# Designing a minibinder against a bacterial DUF3291 domain-containing protein

The surface covered on the target, a bacterial DUF3291 domain-containing protein, combines a helical stretch rich in hydrophobic side chains and arginines with neighbouring strands. The binder has 78 residues and meets this surface with three helices. All structures and binding outcomes here come from computation, and none is measured.

Target sequence: MSYISITGLKPKGIIGFFRFWRFAIPSFEQAKKAKGIQFCEVKRIQGHQCTLTVWESRDAMLDFMRSGVHLKAMKSFRRIATGRTFGYESESIPTWAEAFKLLQEKGKYY

Starting binder: QEEEALEEMEQLKKALKSMKSPLAQMFYNFLQEFLKSLKRGGKEGRKEAIEEAEEIAEEYEEEFMEEMQEIMREAMNQ

Predicted structure:
Amino acid sequence: MSYISITGLKPKGIIGFFRFWRFAIPSFEQAKKAKGIQFCEVKRIQGHQCTLTVWESRDAMLDFMRSGVHLKAMKSFRRIATGRTFGYESESIPTWAEAFKLLQEKGKYY
Amino acid sequence: QEEEALEEMEQLKKALKSMKSPLAQMFYNFLQEFLKSLKRGGKEGRKEAIEEAEEIAEEYEEEFMEEMQEIMREAMNQ
């Protein structure tokens, strides 16, 4: 049983675009080295920069979310982007269509 | 207000330049060209620069996300 995390963010205008990617790039670099990460895909869907990650446990995901560069990114994203996040336990990785639907129907706003 | 935003963008440009990521360098180049376009135009030129940059950003976001996907897949497979 793994923990699935889905996030979709839409930057606010061209200034928000540069602000968003300034923090997003280091956050992705941190994710590459995150303890307990098993899978990571990204995709742009309807203007949203979406991330699908799979973790050995919810605690592993939470440790990443609360750490260094990602914590800084989270604090900044509310001002510069709109978006939602959703997480759940599963043995299977959703398709992007399933993931985006879950995000729209059950996602929590940042 | 606009002066503060431009100063922030200059600081972001410096931050992107200092990153050792190919993706960061792509954003640095884009931001540099955007800032040149903004500074070159008057009020009407500034609006045109923003609209053009927004179109470019939309096209680039798909390309950026695909490139990011490849980088992440390589990192996970090691």

Each variant is made from the best design so far, called the reference, and compared with it. Mutations are always in the binder, and target residues are identified as such.

1. What does F27K do to a helix 2 position that rests against target F17 and W21? It brings a predicted loss. The lysine finds no lasting partner and the binder shifts, probably because a charged chain cannot replace a ring among aromatic neighbours.

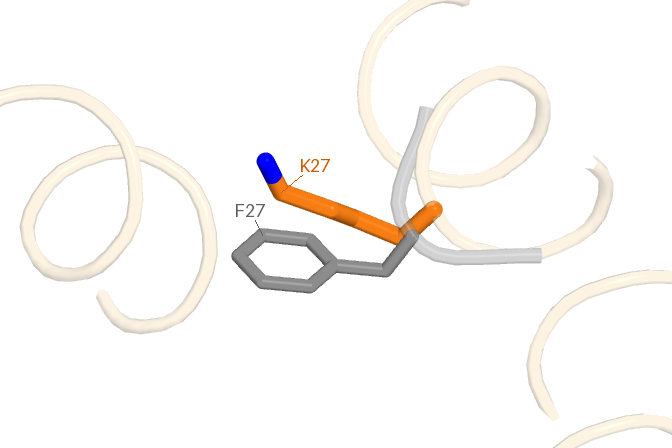
F27K, with the old binder laid onto the new pose: the old side chain is gray and the new orange, while target residues, blue in close-ups, are too distant to appear. These views use one predicted model apiece and draw its polar contacts as dashes; the text counts only contacts that most of the models share.

2. How does M76A fare, shortening a helix 3 methionine that touches target I37? Predicted binding weakens. Alanine makes no steady contact, which suggests that this position needs a longer reach.

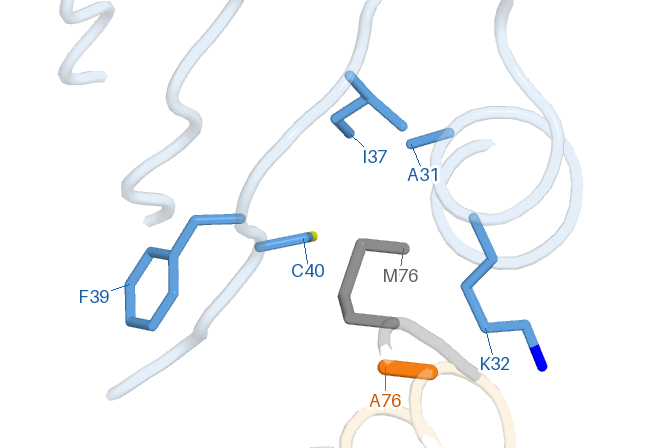
M76A beside target A31, K32, I37, F39 and C40.

3. What happens when F34Y adds a hydroxyl to the helix 2 ring lying against target I14, I15 and F18? The predicted loss is large. The binder cannot be placed reliably, so its contacts are unknown, though burying a polar group in this greasy patch may be costly.

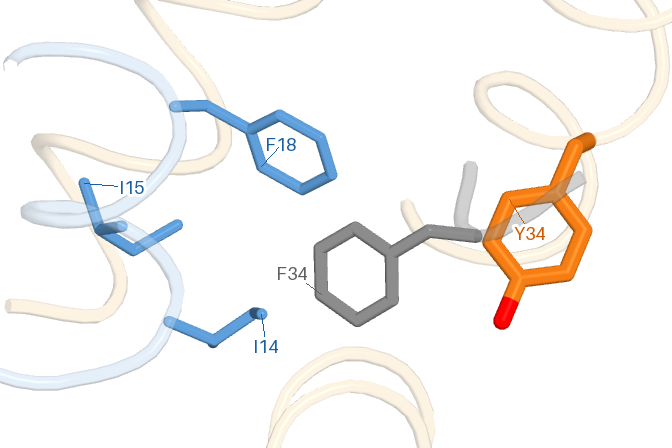
F34Y laid onto the earlier pose, with target I14, I15 and F18.

4. What about L23T/F34T, which replaces the same ring along with a helix 2 leucine lacking steady target contact? The prediction is essentially unchanged, and the reference stays. T34 retains only target F18, while binder F30 and E54 add contacts with target I14 that may compensate.

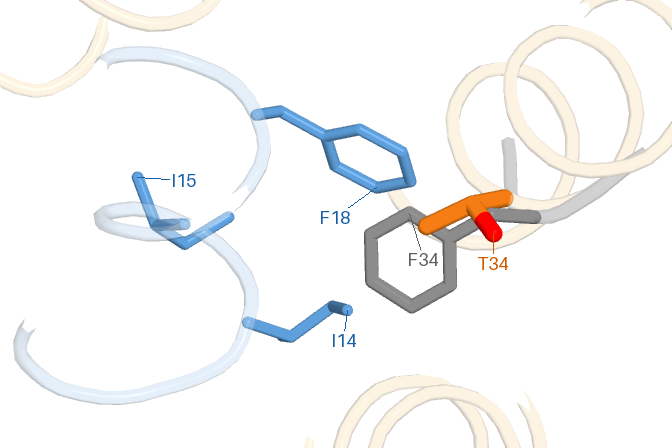
F34T near target I14, I15 and F18.

5. How does A5L/E61A compare, given that A5 in helix 1 has no steady partner, while E61 in helix 3 touches target F17 and forms a salt bridge with target R44? A predicted gain makes this the new reference. L5 reaches target I15 as binder M9 leaves it, A61 still touches target R44, and binder A15 meets target I25. New hydrophobic packing or removing a charge beside a ring could explain the gain, but neither mutation is tested alone.

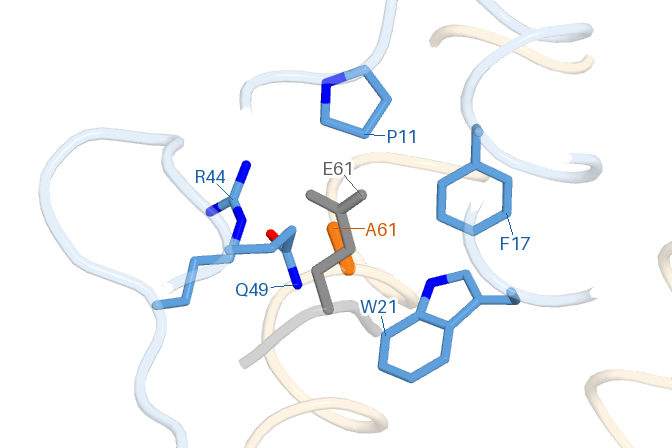
E61A among target F17, W21, R44 and Q49.

6. What follows from E8D, in a helix 1 residue that touches target R19 and R22 but forms a salt bridge only with R19? Predicted binding improves, and the mutation is carried forward. D8 pairs with both arginines and also touches target F23. The shorter chain apparently places its charge better between them.

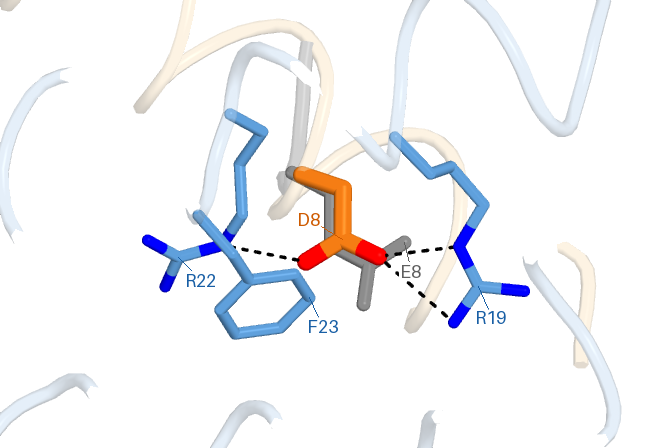
E8D with target R19, R22 and F23.

7. Where does F64V/Q69V lead, when in helix 3 F64 lies against target W21 and I25, and Q69 against target V42? It leads to a large predicted loss. V69 keeps its neighbour, but V64 loses both, and several other helix 3 contacts disappear. Lost reach at 64 is a plausible cause, although either valine could also weaken the helix.

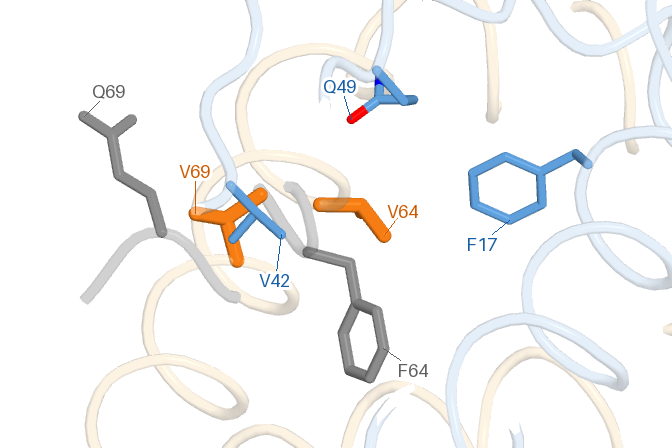
F64V/Q69V with target F17, V42 and Q49, the old binder laid onto the new pose.

8. What is the effect of E4D, shortening a helix 1 acid paired with target R19 and R79? Predicted binding holds level, and E4 stays. D4 only grazes target R19, so those salt bridges may matter little, or a new hydrogen bond from binder Q69 to the backbone of target V42 may offset them.

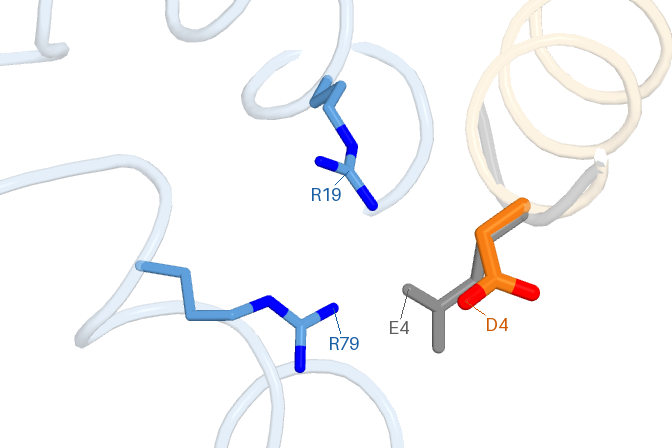
E4D near target R19 and R79.

9. How does M76D affect a site where methionine now contacts target I37, F39 and C40? The result is a predicted loss. Aspartate holds none of these, and binder L5 also leaves target I15. Like alanine, it probably lacks the nonpolar length to cover this patch.

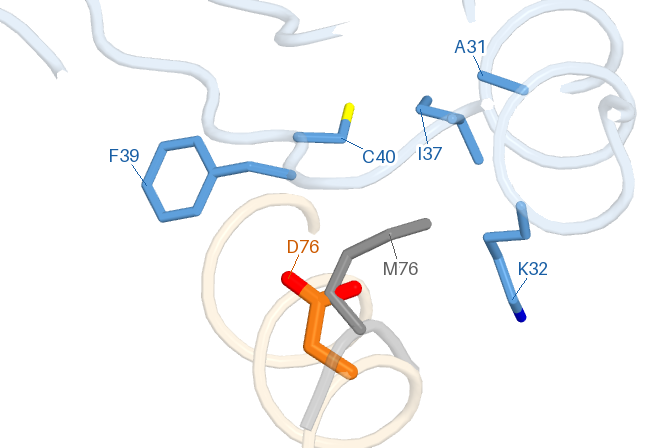
M76D beside target A31, K32, I37, F39 and C40.

10. What comes of A57Y/E62P in helix 3, where A57 touches target F17 and E62 pairs with target R44? Predicted binding falls sharply. Y57 spreads over target G13, I14 and F17, P62 loses the salt bridge, and the binder shifts, taking its F27 off target F18 and W21. Crowding by tyrosine and helix distortion by proline are both plausible.

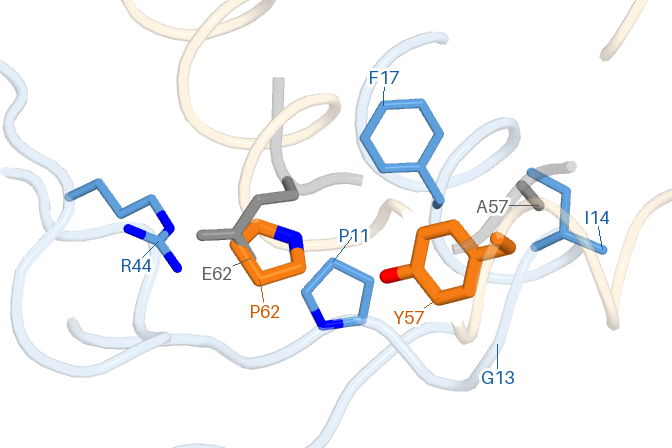
A57Y/E62P with target G13, I14, F17 and R44, the old binder laid onto the new pose.

11. What does E4I/A61L do, replacing the acid paired with target R19 and R79 and the alanine beside target R44? A large predicted loss follows. I4 loses both salt bridges, L61 adds target F17, and binder F64 leaves target I25. Since E4D gives up those bridges without penalty, crowding at 61 is a reasonable but untested explanation.

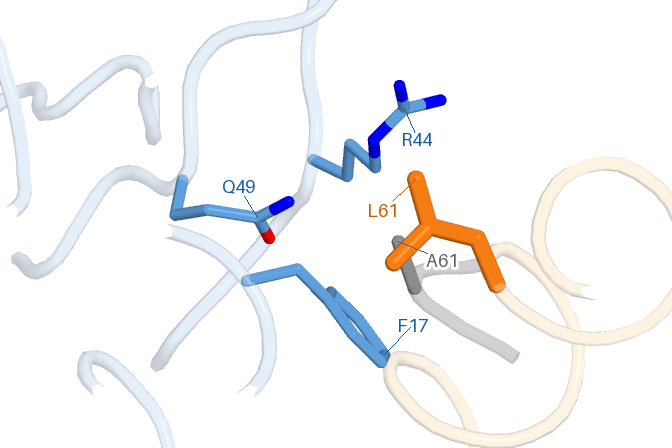
A61L among target F17, R44 and Q49.

12. How does F64M fare, exchanging the ring against target W21 and I25 for a flexible chain? It gives a predicted gain and joins the reference. Methionine touches the same two residues, so the contacts alone do not explain the result. It may simply fit between them with less strain.

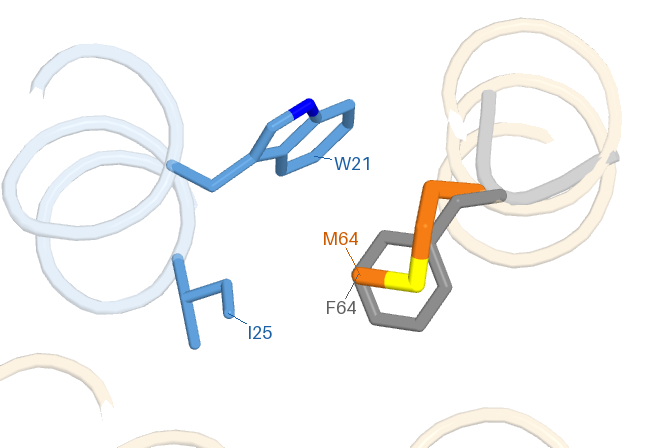
F64M against target W21 and I25.

13. What happens with M65H, at a helix 3 position spanning target W21, V42, K43, R44 and Q49? The variant shows a predicted loss. Histidine keeps the strand contacts but loses target W21, suggesting that a flexible nonpolar chain better links the target's helix and strands.

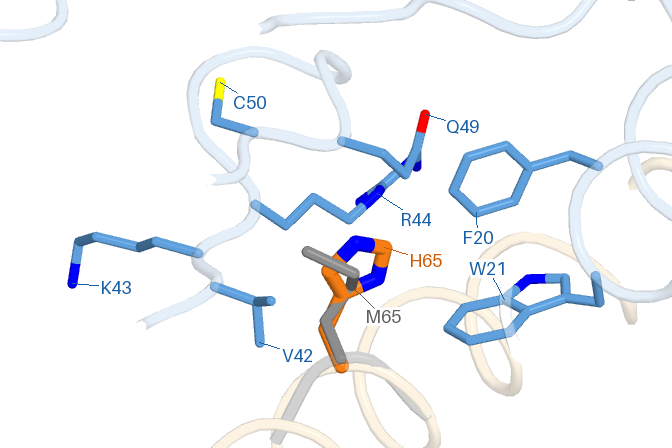
M65H among target W21, V42, K43, R44 and Q49.

14. What does R73F change, removing a helix 3 salt bridge to target E41? The prediction hardly moves, and R73 is retained. Phenylalanine finds no steady partner, so the bridge seems to contribute little.

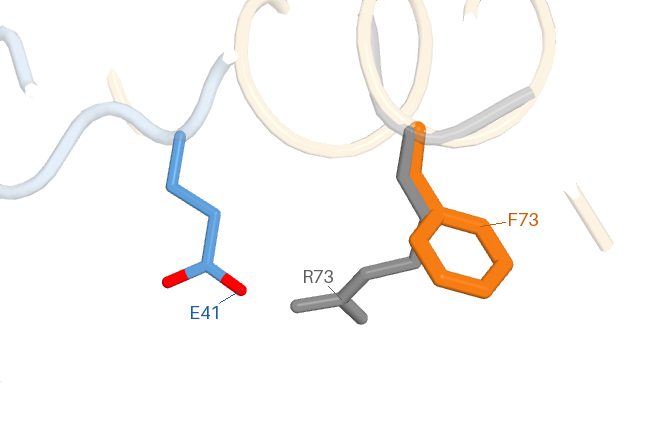
R73F near target E41.

15. How does M64Y compare with the methionine lying against target W21 and I25? Here the predicted loss is large. Tyrosine keeps target W21 but trades I25 for F17. A rigid ring with a polar tip probably suits this hydrophobic site poorly.

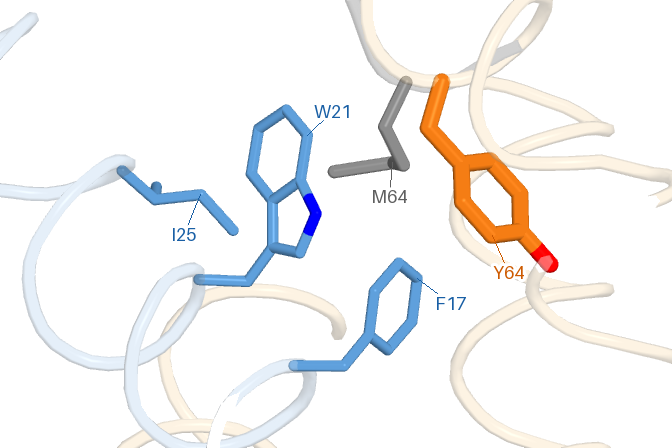
M64Y with target F17, W21 and I25.

16. What results when D8E lengthens the acid that bridges target R19 and R22? Predicted binding declines. E8 pairs only with target R19, and binder E4, L5 and Q11 each lose an arginine contact. This reversal supports the idea that the placement of the charge matters.

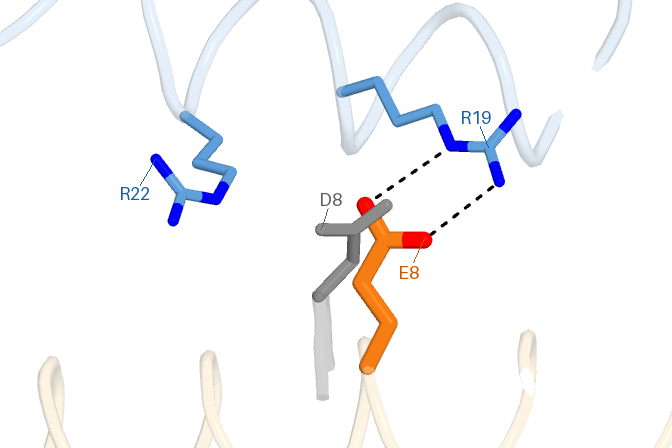
D8E with target R19 and R22, the old binder laid onto the new pose.

17. Where does L12M lead, altering a helix 1 leucine set against target F18, W21 and R22? It produces a large predicted loss. Methionine exchanges target W21 for R19, while binder E4, L5 and D8 lose arginine contacts. Leucine's branched shape may seat this helix more precisely.

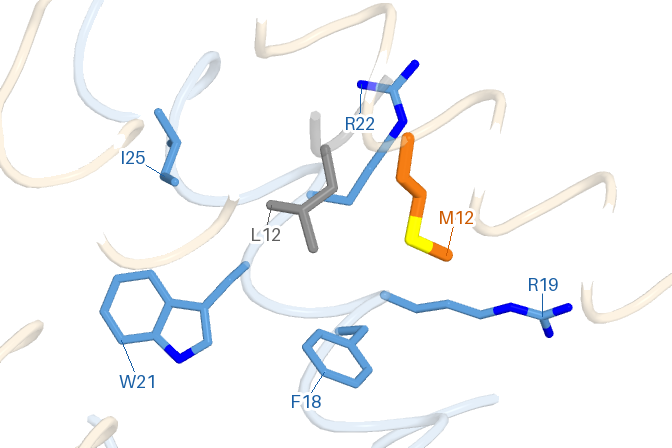
L12M among target F18, R19, W21, R22 and I25.

18. What does F27K do in the current reference, where the ring touches target F17, F18 and W21? Predicted binding drops steeply. Lysine again makes no lasting contact, consistent with this aromatic cluster needing a hydrophobic partner.

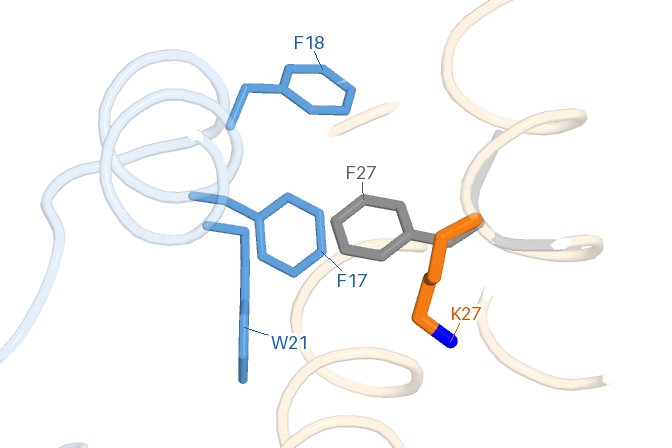
F27K beside target F17, F18 and W21.

19. How does A57V/A75G fare, changing helix 3 alanines that touch target F17 and K32 respectively? The pair gives a predicted loss. V57 adds target I14, while G75 scarcely reaches target K32. Both replacements favor helices less than alanine does, so either could be responsible.

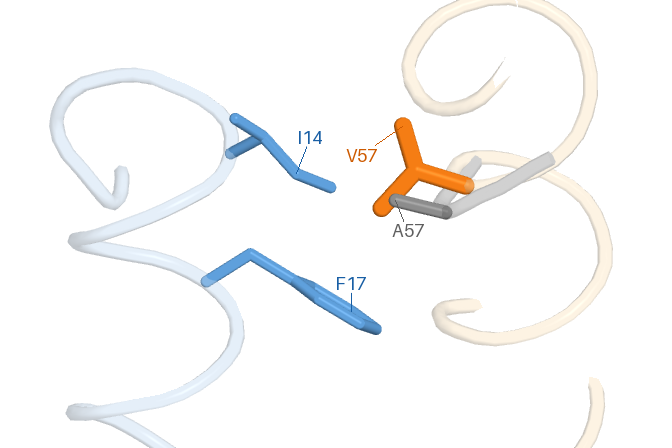
A57V against target I14 and F17.

The best design carries A5L/E8D/E61A/F64M, with a large predicted gain over the start and a confidently modelled interface.

Final binder: QEEELLEDMEQLKKALKSMKSPLAQMFYNFLQEFLKSLKRGGKEGRKEAIEEAEEIAEEYAEEMMEEMQEIMREAMNQ

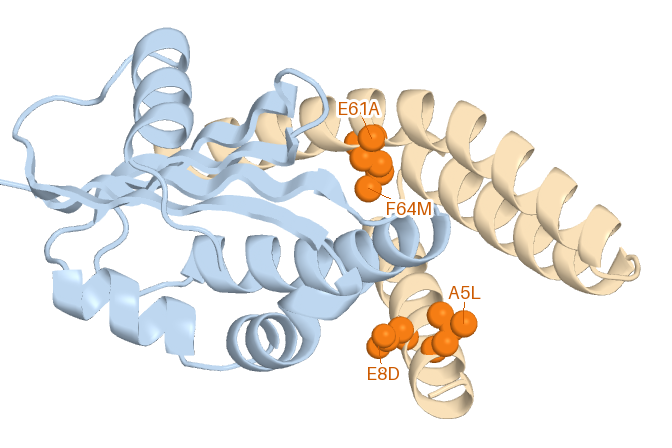
The final complex, with the target pale blue, the binder pale orange and side chains that differ from the start as orange spheres.

The predictions favor a closely fitted hydrophobic core over target F17, F18, W21 and I25, with leucine at binder position 12, phenylalanine at 27 and methionine at 64. Methionines at 65 and 76 extend the packing onto the target's strands. Position 34 accepts phenylalanine, or threonine when accompanied by L23T.

Among charged positions, the clearest preference is aspartate at 8, pairing with target R19 and R22, whereas the salt bridges from binder positions 4 and 73 appear dispensable. Leucine at 5 and alanine at 61 are favored as a pair.

The predictions argue against lysine at 27, tyrosine at 34 or 64, methionine at 12, histidine at 65 and short side chains at 76. More tentatively, since the evidence comes from paired mutations, they favor keeping 57 and 61 small and avoiding proline, glycine and valine in helix 3.